Side-chain swaps in a minibinder against a SnoaL-like protein

The target was a SnoaL-like domain-containing protein from Phyllobacteriaceae.

Target sequence: MSAARRFLSTAAGAPRCWRLCRGRDSTSRKRPDAEPEEPMPRPKSTKSLEERLDHAEDYIEIMQLICAYGPAADATHWELIKEIWAEDSVYEIGGLGVYEGHEGLKQAFYGEFHQGLMQSGSGHVSSMPHLVIDGDRAVATHHGTLYKQIDGKFPVIRLIASRWEFERRAQGWVVVRRTNELLQENPRAQALLARVKEGPAAAKLAAE

Its site combined strand residues (including L96, L146, K148, I157, R158 and L182), helical residues (including E112, F113, L117, P187 and R188) and loops carrying G95, D151 and Q184 to N186. The binder was a 76-residue helical minibinder.

Starting sequence: MSKILENLKNAAENASKPELIVILHDVEDYFLITGNKEAVKEIQEIIEQARAASEDELDGVRERLRELFEKVMAAS

Co-folded model of the target and the binder:
């Protein structure tokens, strides 16, 4: 039961007085001459409407990738997993390993640990992420949880800090890196969460 | 023993108290994921011991962790 939140009606103010000029409308003499023109409302962004729509669509597409992760992983559906993750992606799971590329992802999802979880009745659930999108790159930060059936109940057995990196490629947005750290007396997890407002790295590592 | 557990065992041998506690939670996570209920109970006790220990008492914590790993390997 959520805390009671009362919807207060908007303050029912008297209609904002339209300060009409005198002169052309004798029936409007009740109002004084208009004061200096009020500033026009400014848009919240100086970007074009097209740019704003593109940004909003990018936001939605990236959000869909994050939303699809739990279902794809929990179903162990390789074709869905491949659509989410770039071929050159890196999945860093603190305490478990670093899984590189699609071959690494196969090890992570088809390994005995993940498959054992799926057979026991488990689920990966993500909180709503915070996104920073900059051109063809983006990052997301959120909490993740893993529920596992234990004695007929579904406690959360894993609470993580999670940070994702995305790129827009020919086929659309894809995940190129994800880093998870347990939120159990772990400064690295807090450090990930502290980066919530940081944008994507300006340059890829060229690997020289 | 799996590579994950072996790496955690090795990392714990010289870890400072803050690092050791992170490693112990990673061990707990491994046993929760793999469903080893007895190991989960033991690692939770080891974590409580580690929280209470001074730096010079951490060798006792590490010894208890080694004993847990030996027990898990003997059962597998």

All structures and binding outcomes described here were computed, not measured. Each round was compared with the parent, the best design up to that point. Residues numbered 76 or below belong to the binder, and all higher numbers to the target.

Round 1 made the swap S2N in the binder's N-terminal loop, where serine had no steady contact with the target. The variant ranked about the same, and the parent was kept. Asparagine found no lasting partner either, so exchanging these small polar residues apparently mattered little here.

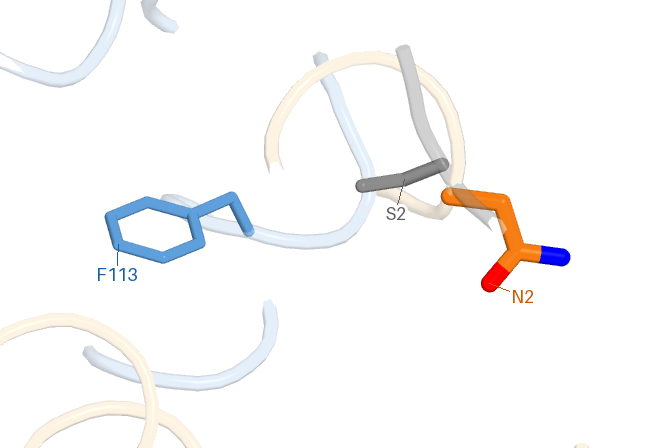
S2N near target F113, with the old side chain in gray, the new one in orange and target residues in blue. Throughout, dashed lines are the polar contacts of just the one model drawn; the discussion ignores those that don't recur across predictions.

Round 2 tested I33M in helix 2, where isoleucine lay against F113 and L117. The swap was computed to be favorable and was carried forward. Methionine kept those neighbors and also reached L96 and L146. Its longer, unbranched side chain probably extended further into this hydrophobic patch.

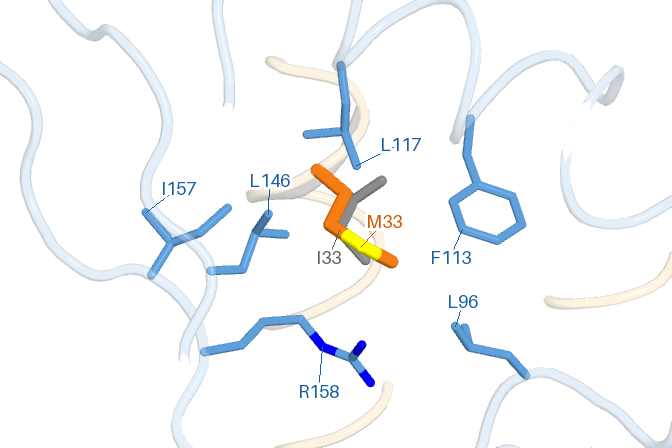
I33M with target L96, F113, L117 and L146.

In round 3, M33F replaced the methionine nestled among L96, F113, L117 and L146. The variant ranked far worse and was dropped. It could not be placed on the target with confidence, leaving no contacts to interpret. A rigid ring may not fit a space that a flexible chain can follow.

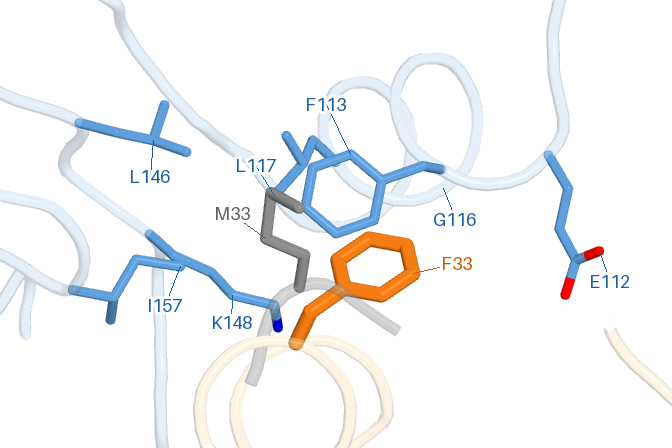
M33F with target F113, L117 and L146.

Round 4 combined L8F, I21V and R51M. L8 in helix 1 had rested on G95, I21 in helix 2 had leaned on E185, and R51 in helix 3 had formed a salt bridge with E185. The calculation strongly disfavored the set, and it was discarded. No reliable binding mode emerged. Added bulk beside G95 or weaker support for E185 could have been responsible, but the swaps were not separated.

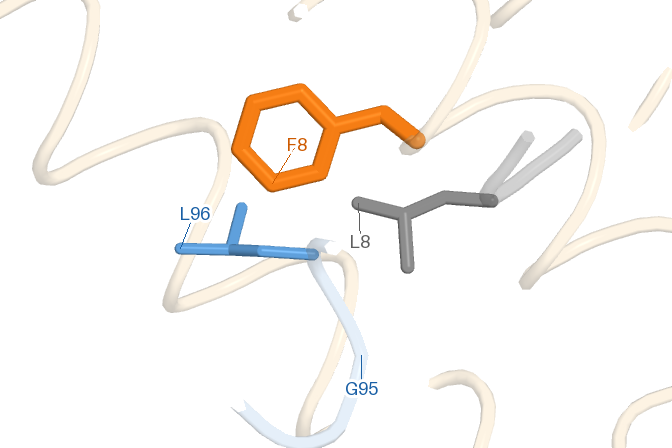
L8F with target G95 and L96.

Round 5 reversed a charge in helix 2 with D29K. The aspartate had contacted L182 and formed a salt bridge with R158. Predicted affinity was higher, and the variant became the parent. Lysine lay along I157, R158 and L182 and hydrogen-bonded to Q184 and the I157 backbone, while M33 gained R158 and lost L96. The salt bridge was evidently dispensable, perhaps because it did not repay the cost of removing water from a carboxylate.

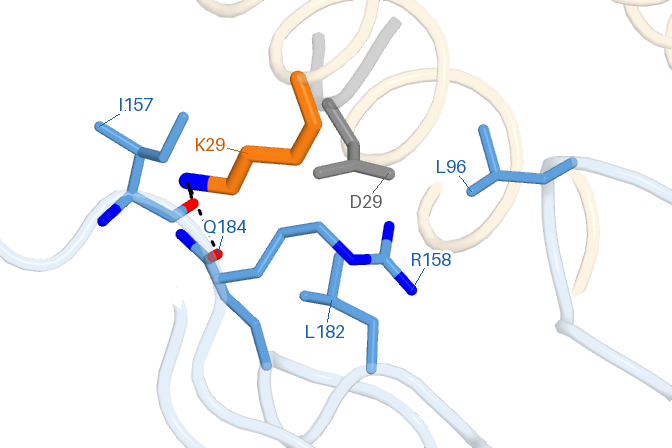
D29K with target I157, R158, L182 and Q184.

Round 6 shortened the same side chain with K29S, removing the lysine's reach to I157, R158, L182 and Q184. This ranked better and was retained. Serine hydrogen-bonded to R158. Nearby, Y30 gained contact with L96 and a hydrogen bond to E112, and L32 met I157. Since serine outranked both charged residues, a small neutral group may let helix 2 settle more closely against the target.

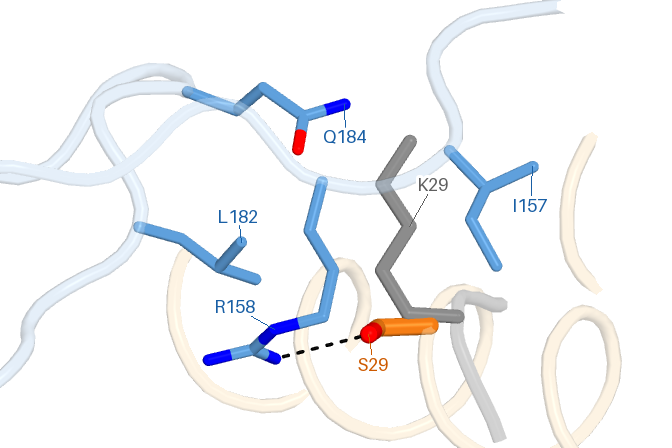
K29S with target I157, R158, L182 and Q184.

Round 7 trimmed a helix 2 valine that touched N186, giving V22A. Predicted affinity was essentially unchanged, so the parent stood. Alanine still touched N186. M33 gained I157 but lost its backbone hydrogen bond with L117, and Y30 lost its hold on L96 and E112. The valine's extra methyl groups seemed to contribute little overall.

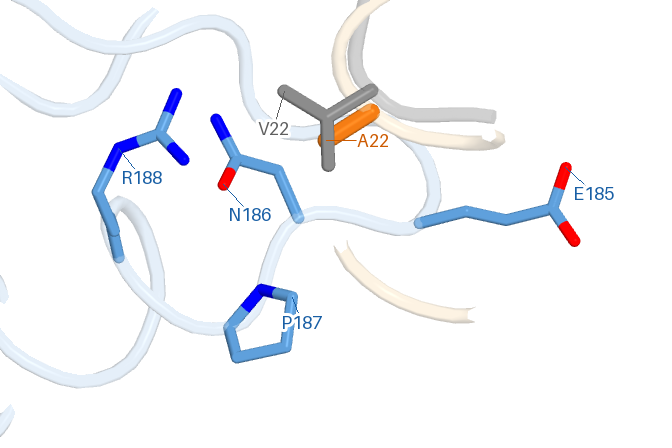
V22A with target E185, N186, P187 and R188.

Round 8 introduced V22D, D26L and G35D. V22 had contacted N186, D26 in helix 2 had sat against G95, and G35 in the following loop had only grazed K148. The combination was computed to be highly unfavorable and was set aside. D22 formed a salt bridge with R188, L26 added L182 and D35 met K148, but Y30 lost L96 and E112, and M33 exchanged L96 for I157. The new contacts may have come at the expense of central packing, although no single swap could be blamed.

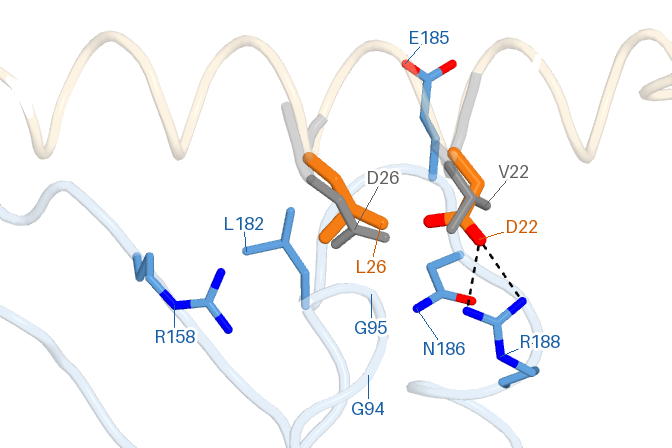
V22D and D26L with target G95, L182, N186 and R188.

In round 9, I4K changed a helix 1 isoleucine that packed against L96 and F113. Predicted affinity was much lower, and isoleucine was kept. Lysine touched the same residues, but Y30 lost its L96 and E112 contacts and the backbone hydrogen bond between M33 and L117 disappeared. A charge beside this nonpolar surface was probably costly and may have unsettled helix 2.

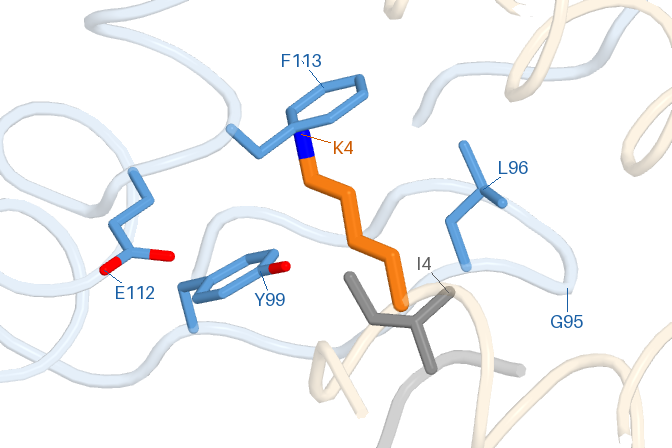
I4K with target L96 and F113.

Round 10 applied I4Y, M33D and K37H. I4 had covered L96 and F113, and K37 in helix 3 had paired with D151. M33 had contacted L96, F113, L117, L146 and R158, with backbone hydrogen bonds to L117 and K148. The design ranked far worse and was not pursued. Its position on the target was uncertain. A carboxylate in the hydrophobic patch was a plausible cause, but so were the bulkier tyrosine and the removal of the salt-bridging lysine.

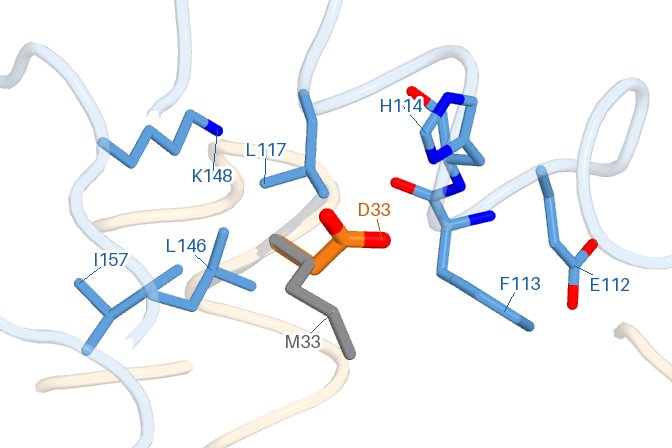
M33D with target F113, L117 and L146, the variant being laid onto the earlier design's pose.

Round 11 brought together L8Q, P18E and V22A. L8 had lain on G95, P18 in helix 2 had lacked a steady target contact, and V22 had touched N186. The calculation favored this set, which became the parent. Q8 hydrogen-bonded to the G95 backbone, E18 packed against P187, and A22 remained on N186. Glycine leaves its backbone accessible, which may suit an amide partner. Because V22A alone had been neutral, the gain more likely involved L8Q or P18E, though neither was isolated.

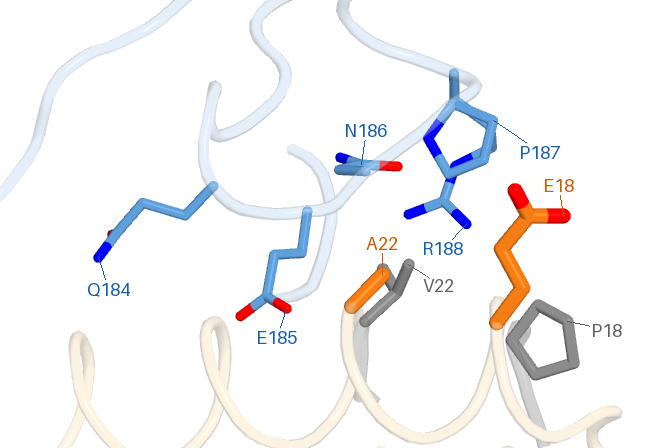
P18E and V22A with target N186 and P187.

Round 12 comprised S2N, Q8M and E19L. In this parent, S2 hydrogen-bonded to E112 and Q8 to the G95 backbone, while E19 in helix 2 had no consistent partner. Predicted affinity fell sharply, and the swaps were rejected. N2 made no steady contact, M8 merely rested on G95, and L19 met R188. The hydrogen bonds from Y30 to E112 and from the L32 backbone to K148 also vanished. Lost polar contacts offered a likely explanation, and even S2N could not be excused by round 1, when serine had no bond to lose.

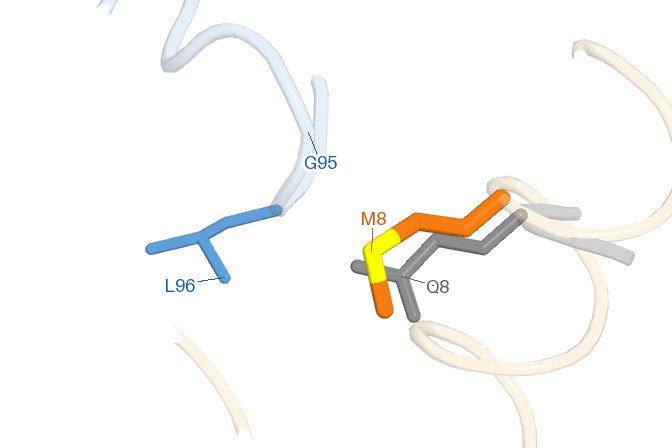
Q8M with target G95 and L96.

Round 13 examined D26T, at the aspartate lying against G95. The variant ranked worse and was not kept. Threonine touched G95 and L96, and Q8, S29 and Y30 gained packing on G95, R158 and F113, respectively, but S2 lost its bond to E112. These contacts did not clearly explain the decline. The aspartate's charge or unbranched shape may have suited this spot.

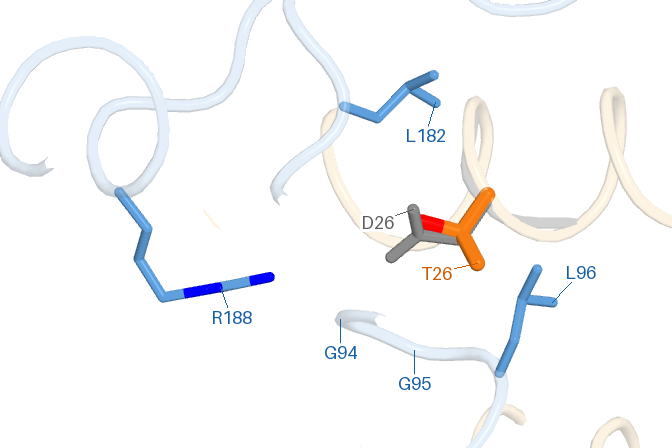
D26T with target G95 and L96.

Round 14 enlarged a helix 2 ring with H25W. Histidine had packed against Q184 and E185 and hydrogen-bonded to the latter. The swap was computed to be about neutral, and histidine stayed. Tryptophan preserved the Q184 contact and the bond to E185, and S29 gained packing on R158. Either ring can donate a hydrogen bond, which may have mattered more than size.

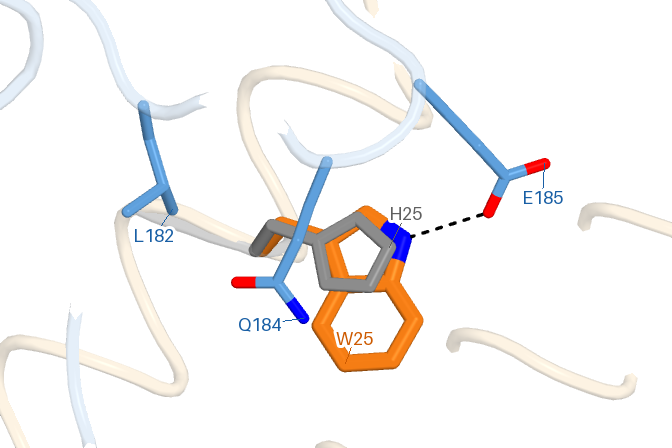
H25W with target L182, Q184 and E185.

Round 15 tested E19D, at a glutamate with no stable target contact. The ranking hardly moved, and the parent remained. Aspartate only brushed R188, consistent with a peripheral position that accepts either acid.

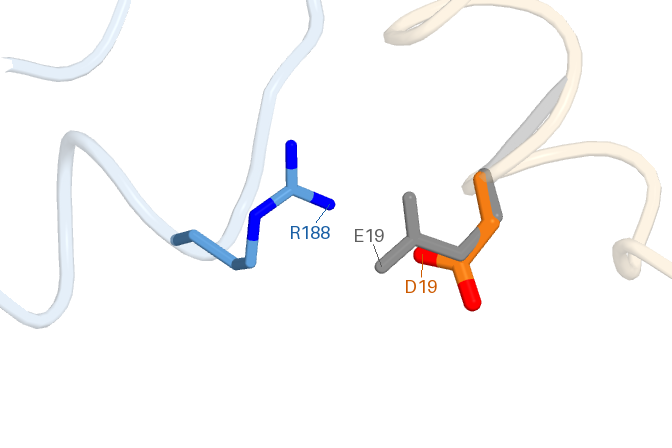
E19D with target R188.

The best design overall came from round 11 and carried L8Q, P18E, V22A, D29S and I33M. It ranked far better than the start, and its interface was predicted with confidence.

Final sequence: MSKILENQKNAAENASKEELIAILHDVESYFLMTGNKEAVKEIQEIIEQARAASEDELDGVRERLRELFEKVMAAS

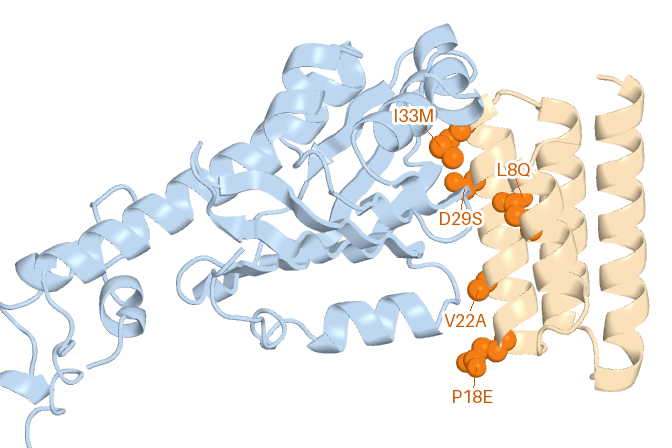
The final complex, with the target in pale blue, the binder in pale orange and side chains that differ from the start as orange spheres.

Taken together, the predictions favored nonpolar cover for the target's L96, F113, L117 and L146, supplied by isoleucine at binder position 4 and flexible methionine at 33. Beside R158, they preferred a small neutral hydrogen-bonding residue at 29 to either charge tested. Polar contacts surrounded this center in the best model: S2 and Y30 with E112, Q8 with the G95 backbone, K37 with D151, and H25 and R51 with E185. Several of these were changed only in combination or not at all, so their individual worth remained uncertain. Position 22 tolerated valine or alanine, 25 histidine or tryptophan, and 19 either acid. The calculations argued against lysine at 4, phenylalanine at 33 and threonine in place of D26, and against accepting new edge contacts at the cost of those made by Y30 and M33.